# Editing an antibody Fv against a YxeA family protein

The binder, an antibody Fv, covers a surface of beta strands and adjoining loops on a YxeA family protein from Lactococcus lactis.

Target sequence: MNYGTIPYYVQLTQDGKSEKITYNDGTSGTIYRYNLTGYDKSGKSQQVKLIESRILKHDAYLKAAYSKKENVISWEEVKKSEVPVAALEELNSRK

Starting Fv: VH: EVQLQQSGPELVKPGASVKISCKTSGYTFTLYTIYWVKQSLGKSLEWIGGNNTLIGTVTYKQFFKGKATLTVDKSSSTAYMELRSLTSEDSAVYYCARFPVLSTPSSDFWGQGTSVTVSS VL: DIVMTQSQKFMSTSVGDRVSVTCKSSQNVKKYLAWYQQKPGQSPKALIYSASTRASGVPDHFTGSGSGTDFTLTISNVQSADLAEYFCQQYYKGLSTFGGGTKLEIK

The two are predicted to dock like this:
Amino acid sequence: MNYGTIPYYVQLTQDGKSEKITYNDGTSGTIYRYNLTGYDKSGKSQQVKLIESRILKHDAYLKAAYSKKENVISWEEVKKSEVPVAALEELNSRK
Amino acid sequence: EVQLQQSGPELVKPGASVKISCKTSGYTFTLYTIYWVKQSLGKSLEWIGGNNTLIGTVTYKQFFKGKATLTVDKSSSTAYMELRSLTSEDSAVYYCARFPVLSTPSSDFWGQGTSVTVSS
Amino acid sequence: DIVMTQSQKFMSTSVGDRVSVTCKSSQNVKKYLAWYQQKPGQSPKALIYSASTRASGVPDHFTGSGSGTDFTLTISNVQSADLAEYFCQQYYKGLSTFGGGTKLEIK
């Protein structure tokens, strides 16, 4: 966990929104924007945002290091068994 | 606050390898390329290569292929450069710096530099 | 690799003068050109990105111009604090290179 961040757990139930973009070096590519509801170890919710260059594995669980200023600083895939119980309950009850 | 904190000075013998770390904080690591730059005493800046953490590509200036290896550890937001088969010509200050992949460049952040001295 | 040439290694000027530092690329780099200032004992600091856009907090007496292969950093109303070395850098298509640098002396 990065210092000064709070972990929020998400499940990738939708693909990211694709966007064609020109990078700062003049090359082009596609990014995928994820806007997700994550839950901390107590089940408290937070909107988290990810930008990736590829579609992430569907239904995967992620542990996202969140800060208020930068949103998600980093993330890692975790097993379902590694998700705190309160967070997993909230993820399973999603609308 | 954005910080790029480099590992300390290295005094090494010819033929050895060194691995310099660049620990980052205060920003989204995967939205920036980490560049590495060499500066010998009294000399110009030499771009070594960059690790684009969003796309996952590493690019090297031709001269540094085979000399430098750039890696990252996303879980610790840390970039690394390993220099192999060191000679006196590798003695320099080495900087890491970030460059935005997506957002328009408006400011830069550099590490404080890591001095490498190769002596017999 | 794209070669960046700064033909003047040293330049001497006086406070209040106008000086131009030039940079030429071996290939068309469009607008993907930055200028850096480096004072003795310090890390480099960006002045200009995208050939002509000042970095945040950079005084407006620094002006970048040019595109393609020929680029100029102009320092108007030179100050004693502008004593430094100036480098151009192309960053086109993911491979970057620096110019050899121009040392500005204030007499």

All structures, and all verdicts on whether binding rises, falls or holds steady, are computed rather than measured. Numbering runs sequentially along each chain. Binder residues carry VH or VL, and residues without a chain name belong to the target.

At the start, CDR-H3 and the VL loops gather around the target's Y23, N24 and D25. CDR-H2 meets Y23 and the stretch from I51 to S53, while CDR-H1 reaches I51, V72 and I73. Each mutant is made from, and compared with, the best design so far, called the parent sequence.

1. Is predicted binding gained or reduced with VH Y27N and VH V101H? Reduced. VH 27 only grazes the target's E70 and I73 in either form, and VH H101 keeps valine's packing against Y23 and its backbone hydrogen bond to N24. VH L102 leaves I31, but new contacts form elsewhere, so the interface offers no clear explanation. The parent sequence stays.

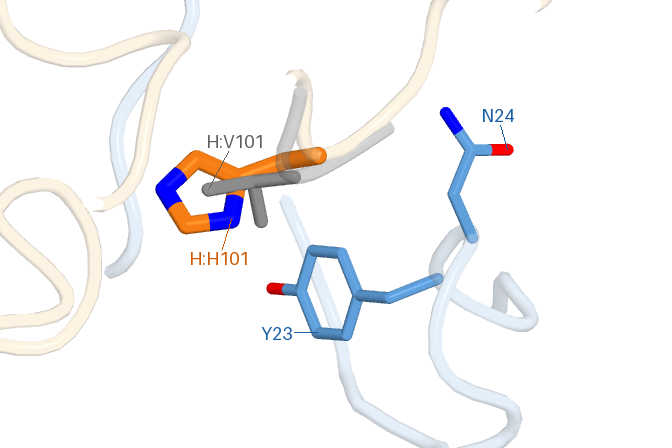
VH V101H is shown beside Y23 and N24, with the old side chain gray, the new one orange and the target's residues blue. Here and below, any dashes link polar atoms that lie close in one sampled model; the text counts only contacts that most of the models share.

2. Does the mutant with VH G26S, VH Y27L and VH V101L hold the target more tightly? Seemingly not; its modelled grip stays similar. VH 26 and VH 27 remain at the fringe, and VH L101 meets Y23 and N24 as valine does, suggesting that another aliphatic side chain can serve here. The edits are not kept.

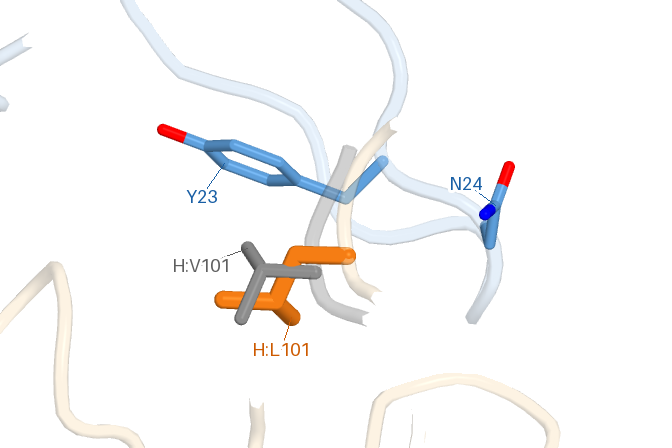
VH V101L is shown with the target's Y23 and N24.

3. Is it true that VH P100F, VH V101I and VH S103V would leave binding unaffected? No, binding is predicted to drop. VH 100 and VH 101 keep their backbone bonds to N24, but VH 103 trades its own for packing against Y23 and N24. Nonpolar contact may be a poor substitute beside a polar asparagine, though no single edit can be blamed. The parent sequence stands.

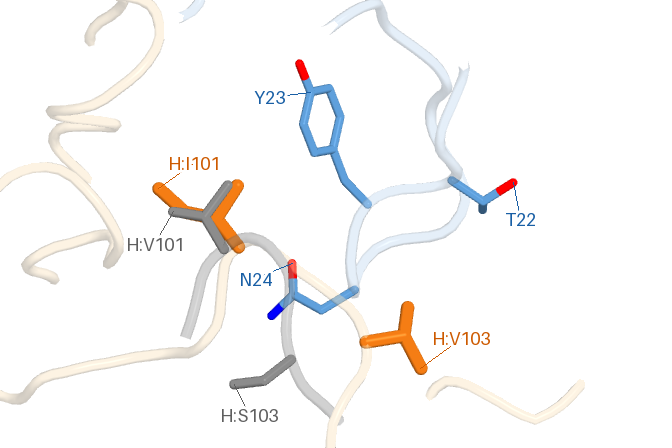
VH V101I and VH S103V are shown with the target's T22, Y23 and N24.

4. Could VH L54F give the binder a tighter hold? Yes, a tighter hold is predicted. Leucine at this CDR-H2 position rests against I51 and E52, with a backbone hydrogen bond to S53. Phenylalanine keeps all of that and adds packing with Y23, I31 and S53. Its broad ring probably covers this largely hydrophobic patch better, even though VH L31 loses its packing with I51 and VH L102 with I31. The edit enters the parent sequence.

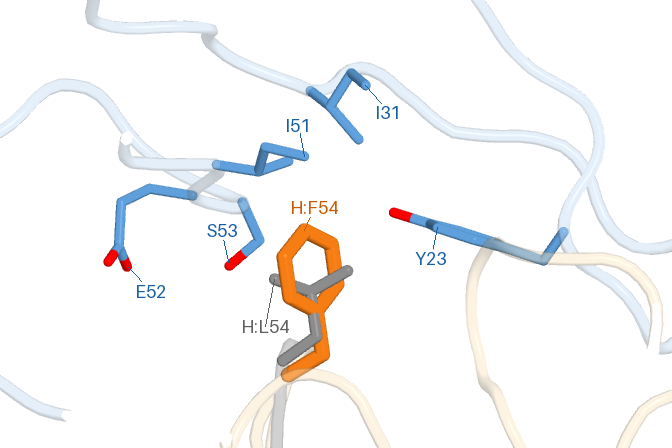
VH L54F is shown among the target's Y23, I31, I51, E52 and S53.

5. Suppose VH V101P, VH L102S and VL Y32G were present. Would this Fv become a poorer binder? Yes, a far poorer one, by prediction. Proline has no amide hydrogen to donate, and the backbone bond from VH 101 to N24 disappears. Glycine at VL 32 removes the ring that lies across N24, D25 and G26. The binder shifts on the target, and new hydrogen bonds from VH S102 to T22 and Y23 apparently cannot compensate. All three edits are dropped.

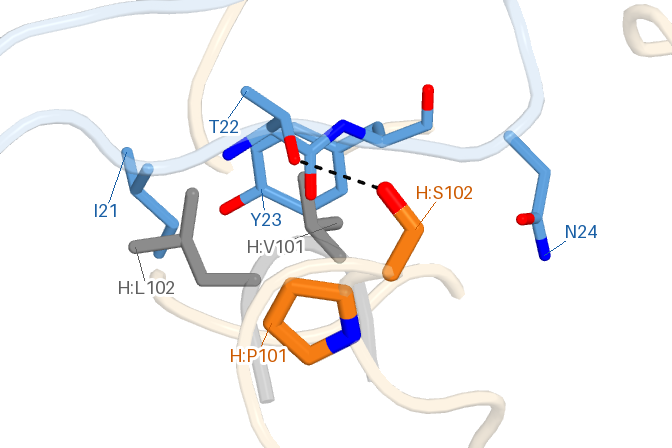
VH L102S and VH V101P are shown near the target's I21, T22, Y23 and N24, with the old binder laid onto the new pose.

6. Is computed binding gained or reduced with VH F54W, VH P100K and VL K93R? Greatly reduced. Tryptophan keeps phenylalanine's contacts and adds a hydrogen bond to Y23, while VL R93 meets D25 and T27 as lysine does. In CDR-H3, however, both VH K100 and the unedited VH S103 lose their backbone bonds to N24. Proline may help hold that loop in shape, although its effect is not isolated. The parent sequence is unchanged.

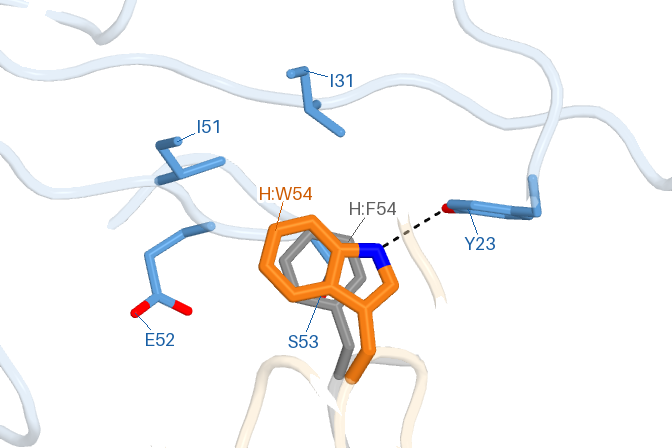
VH F54W is shown among the target's Y23, I31, I51, E52 and S53.

7. Does the mutant with VH T28N and VH G56D hold on more tightly? Seemingly yes, in the prediction. Like threonine, asparagine in CDR-H1 bonds to the backbone of V72 and lies against I73. VH 56, in CDR-H2, has no lasting contact with the target before or after. The contacts do not explain the gain, and both edits are carried forward together.

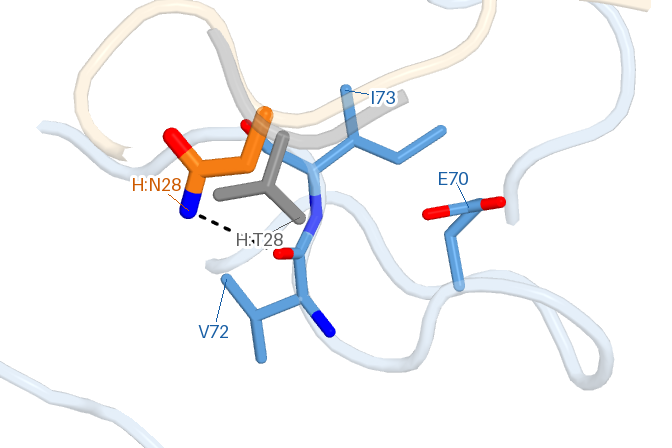
VH T28N is shown with the target's E70, V72 and I73.

8. Is it true that VH N28Y and VL Y91V would leave binding unaffected? No, modelled binding drops. VH Y28 gives up the bond to V72, but packs against L50, V72 and I73 and forms hydrogen bonds with E52 and the backbone of I51. VL 91 only brushes N24 and D25 either way. A fuller set of contacts is thus no promise of improvement, and the cost could lie in either edit. Neither is kept.

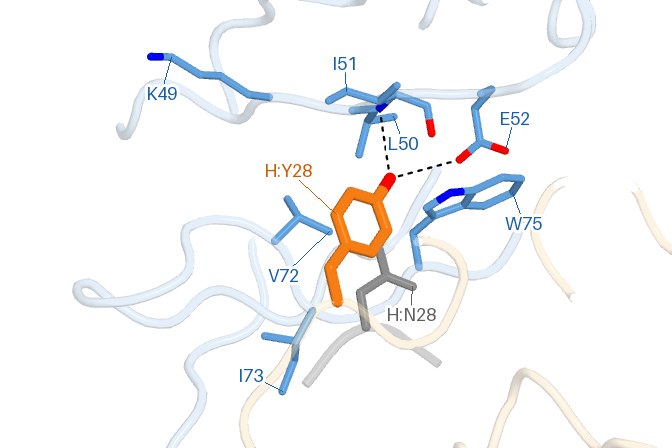
VH N28Y is shown with target residues including L50, I51, E52, V72 and I73.

9. Could VH N28W, VH V101Q and VL G94R tighten the hold? No, a much looser hold is expected. Tryptophan exchanges the V72 hydrogen bond for packing with L50, V72, I73 and W75. VH Q101 keeps its backbone bond to N24 but no longer packs against Y23, while VL 94 still bonds to D25. Polar glutamine may suit the Y23 ring poorly, though the other edits could contribute. The parent sequence stays.

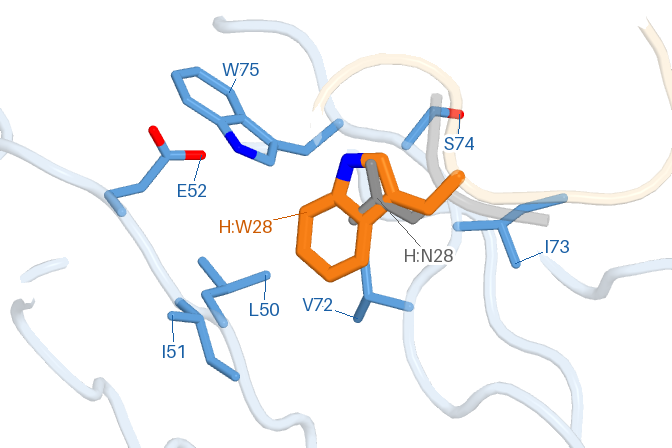
VH N28W is shown with target residues including L50, V72, I73 and W75.

10. Suppose VH F54H and VH P105F were present. Would the Fv bind more poorly? Yes, it is predicted to. Histidine gains a hydrogen bond to Y23 but loses I31, as might be expected of a smaller, more polar ring. VH F105 scarcely reaches N24, against which proline packs, and VH S103 swaps its bond with N24 for one with the backbone of T22. Either site could account for the decline, and both edits are discarded.

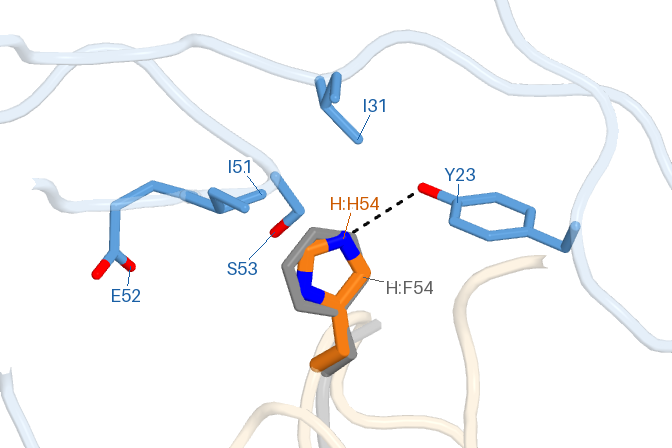
VH F54H is shown among the target's Y23, I31, I51, E52 and S53.

11. Is predicted binding gained or reduced with VH N28M? Neither; it is about the same. Methionine loses the hydrogen bond to the backbone of V72 and lies against both V72 and I73. That bond therefore seems replaceable, and its loss alone is unlikely to explain the results with aromatic residues here. The parent sequence retains asparagine.

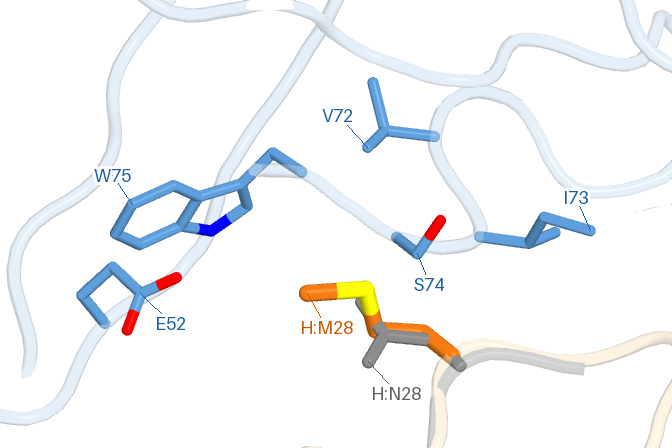
VH N28M is shown with the target's E52, V72, I73, S74 and W75.

12. Does the mutant with VH F54M, VH L102M and VH S103T hold the target more tightly? Seemingly not; its computed grip loosens. VH M54 keeps the backbone bond to S53, but of the ring's packing partners only I31 remains. VH T103 loses the bond to N24. VH M102 adds I21 and I31 to leucine's contacts, apparently too little to offset these losses. None of the edits goes forward.

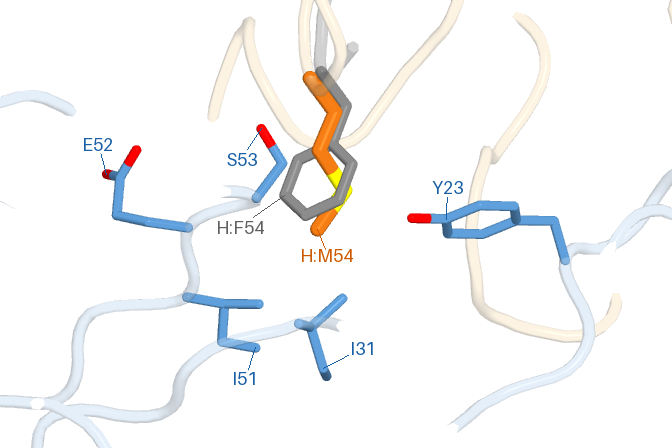
VH F54M is shown among the target's Y23, I31, I51, E52 and S53.

13. Is it true that VH L31Y, VH L102F and VL K93G would leave binding unaffected? No, binding is predicted to rise. Where leucine at VH 31 hardly reaches I51, tyrosine packs against it and bonds to its backbone. VH F102 keeps leucine's partners, Y23 and I51, and VL G93 gives up T27 while preserving the backbone bond to D25. Tyrosine's pairing of a ring with a hydroxyl is a plausible source of the gain, but the credit cannot be divided. All three edits join the parent sequence.

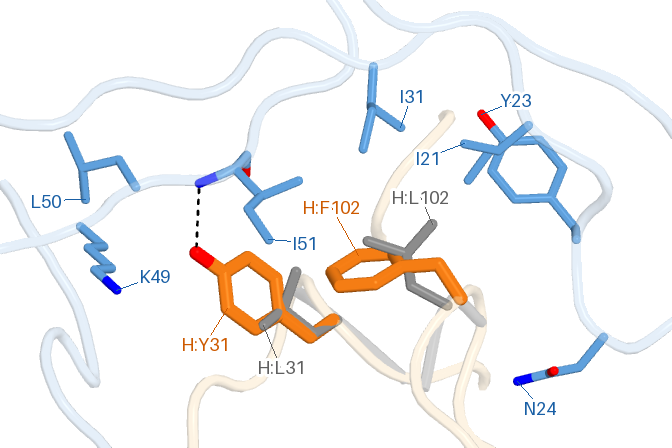
VH L102F and VH L31Y are shown with target residues including Y23, I31, L50 and I51.

14. Could VH Y31L, VH I55R and VH V58T give a tighter hold? No, the modelled hold is far looser. Returning VH 31 to leucine removes its packing and hydrogen bond with I51, and VH F102 moves from I51 to I31. Arginine at VH 55, where isoleucine only skims the target, packs against Y23 and bonds to T27 and the backbone of S28. VH 58 makes no stable contact in either form. The losses again point to I51, though the arginine may carry its own cost. The parent sequence stands.

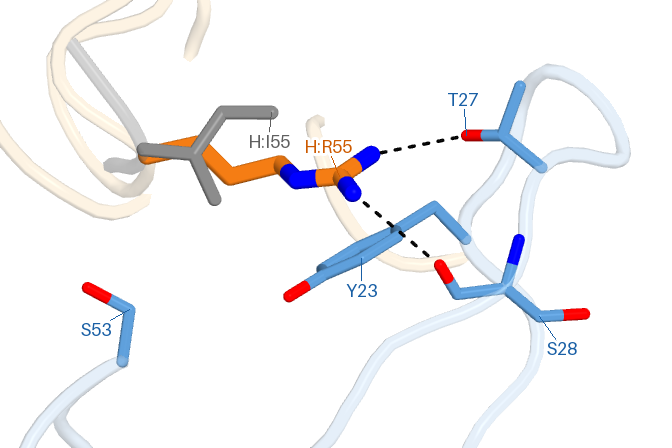
VH I55R is shown with the target's Y23, T27, S28 and S53.

15. Suppose VH N28S, VH S103R and VL G94N were present. Would this be a poorer binder? Yes, a poorer one is predicted. In the current parent sequence, VH N28 bonds to the backbones of V72 and I73 and packs against I73; the shorter serine keeps only the V72 bond. VH R103 lies along T22, Y23 and N24 but loses the backbone bond to N24, while VL 94 stays marginal beside D25. Either lost bond may matter, and the edits are set aside.

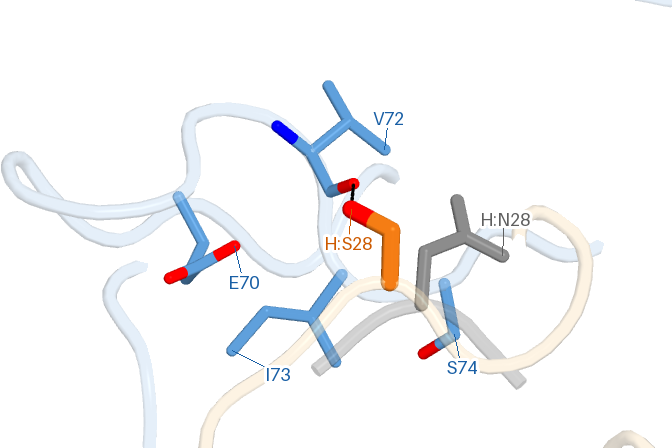
VH N28S is shown with the target's E70, V72, I73 and S74.

16. Is expected binding gained or reduced with VH N28P and VH P105K? Reduced. VH P28 rests against E70 and I73 but cannot donate asparagine's hydrogen bonds, and VH K105 loses proline's contact with N24. Adding one proline and removing another could also alter the shapes these loops prefer. Neither edit is kept.

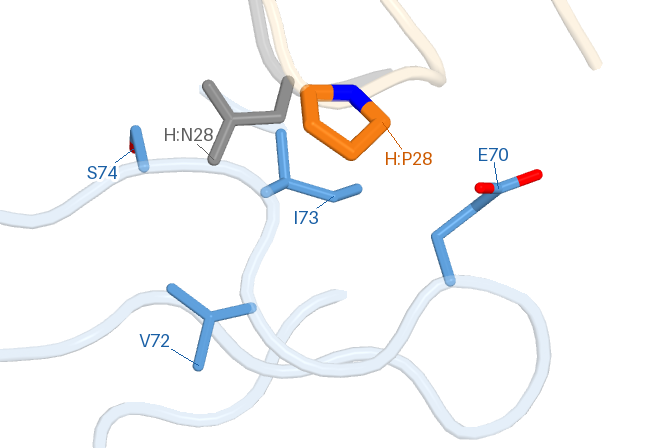
VH N28P is shown with the target's E70, V72, I73 and S74.

The best design is mutant 13, predicted to bind far better than the starting Fv. It carries VH T28N, VH L31Y, VH L54F, VH G56D, VH L102F and VL K93G.

Final Fv: VH: EVQLQQSGPELVKPGASVKISCKTSGYNFTYYTIYWVKQSLGKSLEWIGGNNTFIDTVTYKQFFKGKATLTVDKSSSTAYMELRSLTSEDSAVYYCARFPVFSTPSSDFWGQGTSVTVSS VL: DIVMTQSQKFMSTSVGDRVSVTCKSSQNVKKYLAWYQQKPGQSPKALIYSASTRASGVPDHFTGSGSGTDFTLTISNVQSADLAEYFCQQYYGGLSTFGGGTKLEIK

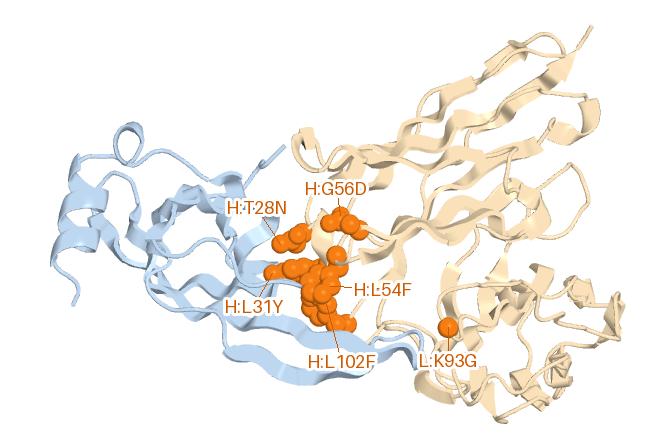
The final complex is shown with the target pale blue, the binder pale orange and the side chains that differ from the start as orange spheres.

On this target, the predictions favor aromatic cover for the patch around Y23, I31 and I51. Phenylalanine at VH 54 has the clearest support, since it helps as a lone edit; tryptophan, histidine and methionine there appear only in combinations that fare worse. Tyrosine at VH 31 and phenylalanine at VH 102 are favored as part of a group with glycine at VL 93. Beside V72 and I73, asparagine at VH 28 is favored together with aspartate at VH 56, and methionine at VH 28 does about as well.

Around N24 and D25, the predictions favor preserving the backbone hydrogen bonds and the residues that surround them: prolines at VH 100 and VH 105, valine or leucine at VH 101, serine at VH 103 and tyrosine at VL 32. Every mutant that loses the bond from VH 103 to N24 is predicted to bind more weakly. With the caution that these edits come in combinations, the predictions argue against proline or polar residues at VH 101, larger side chains at VH 103, replacing either CDR-H3 proline, and aromatic residues, serine or proline at VH 28.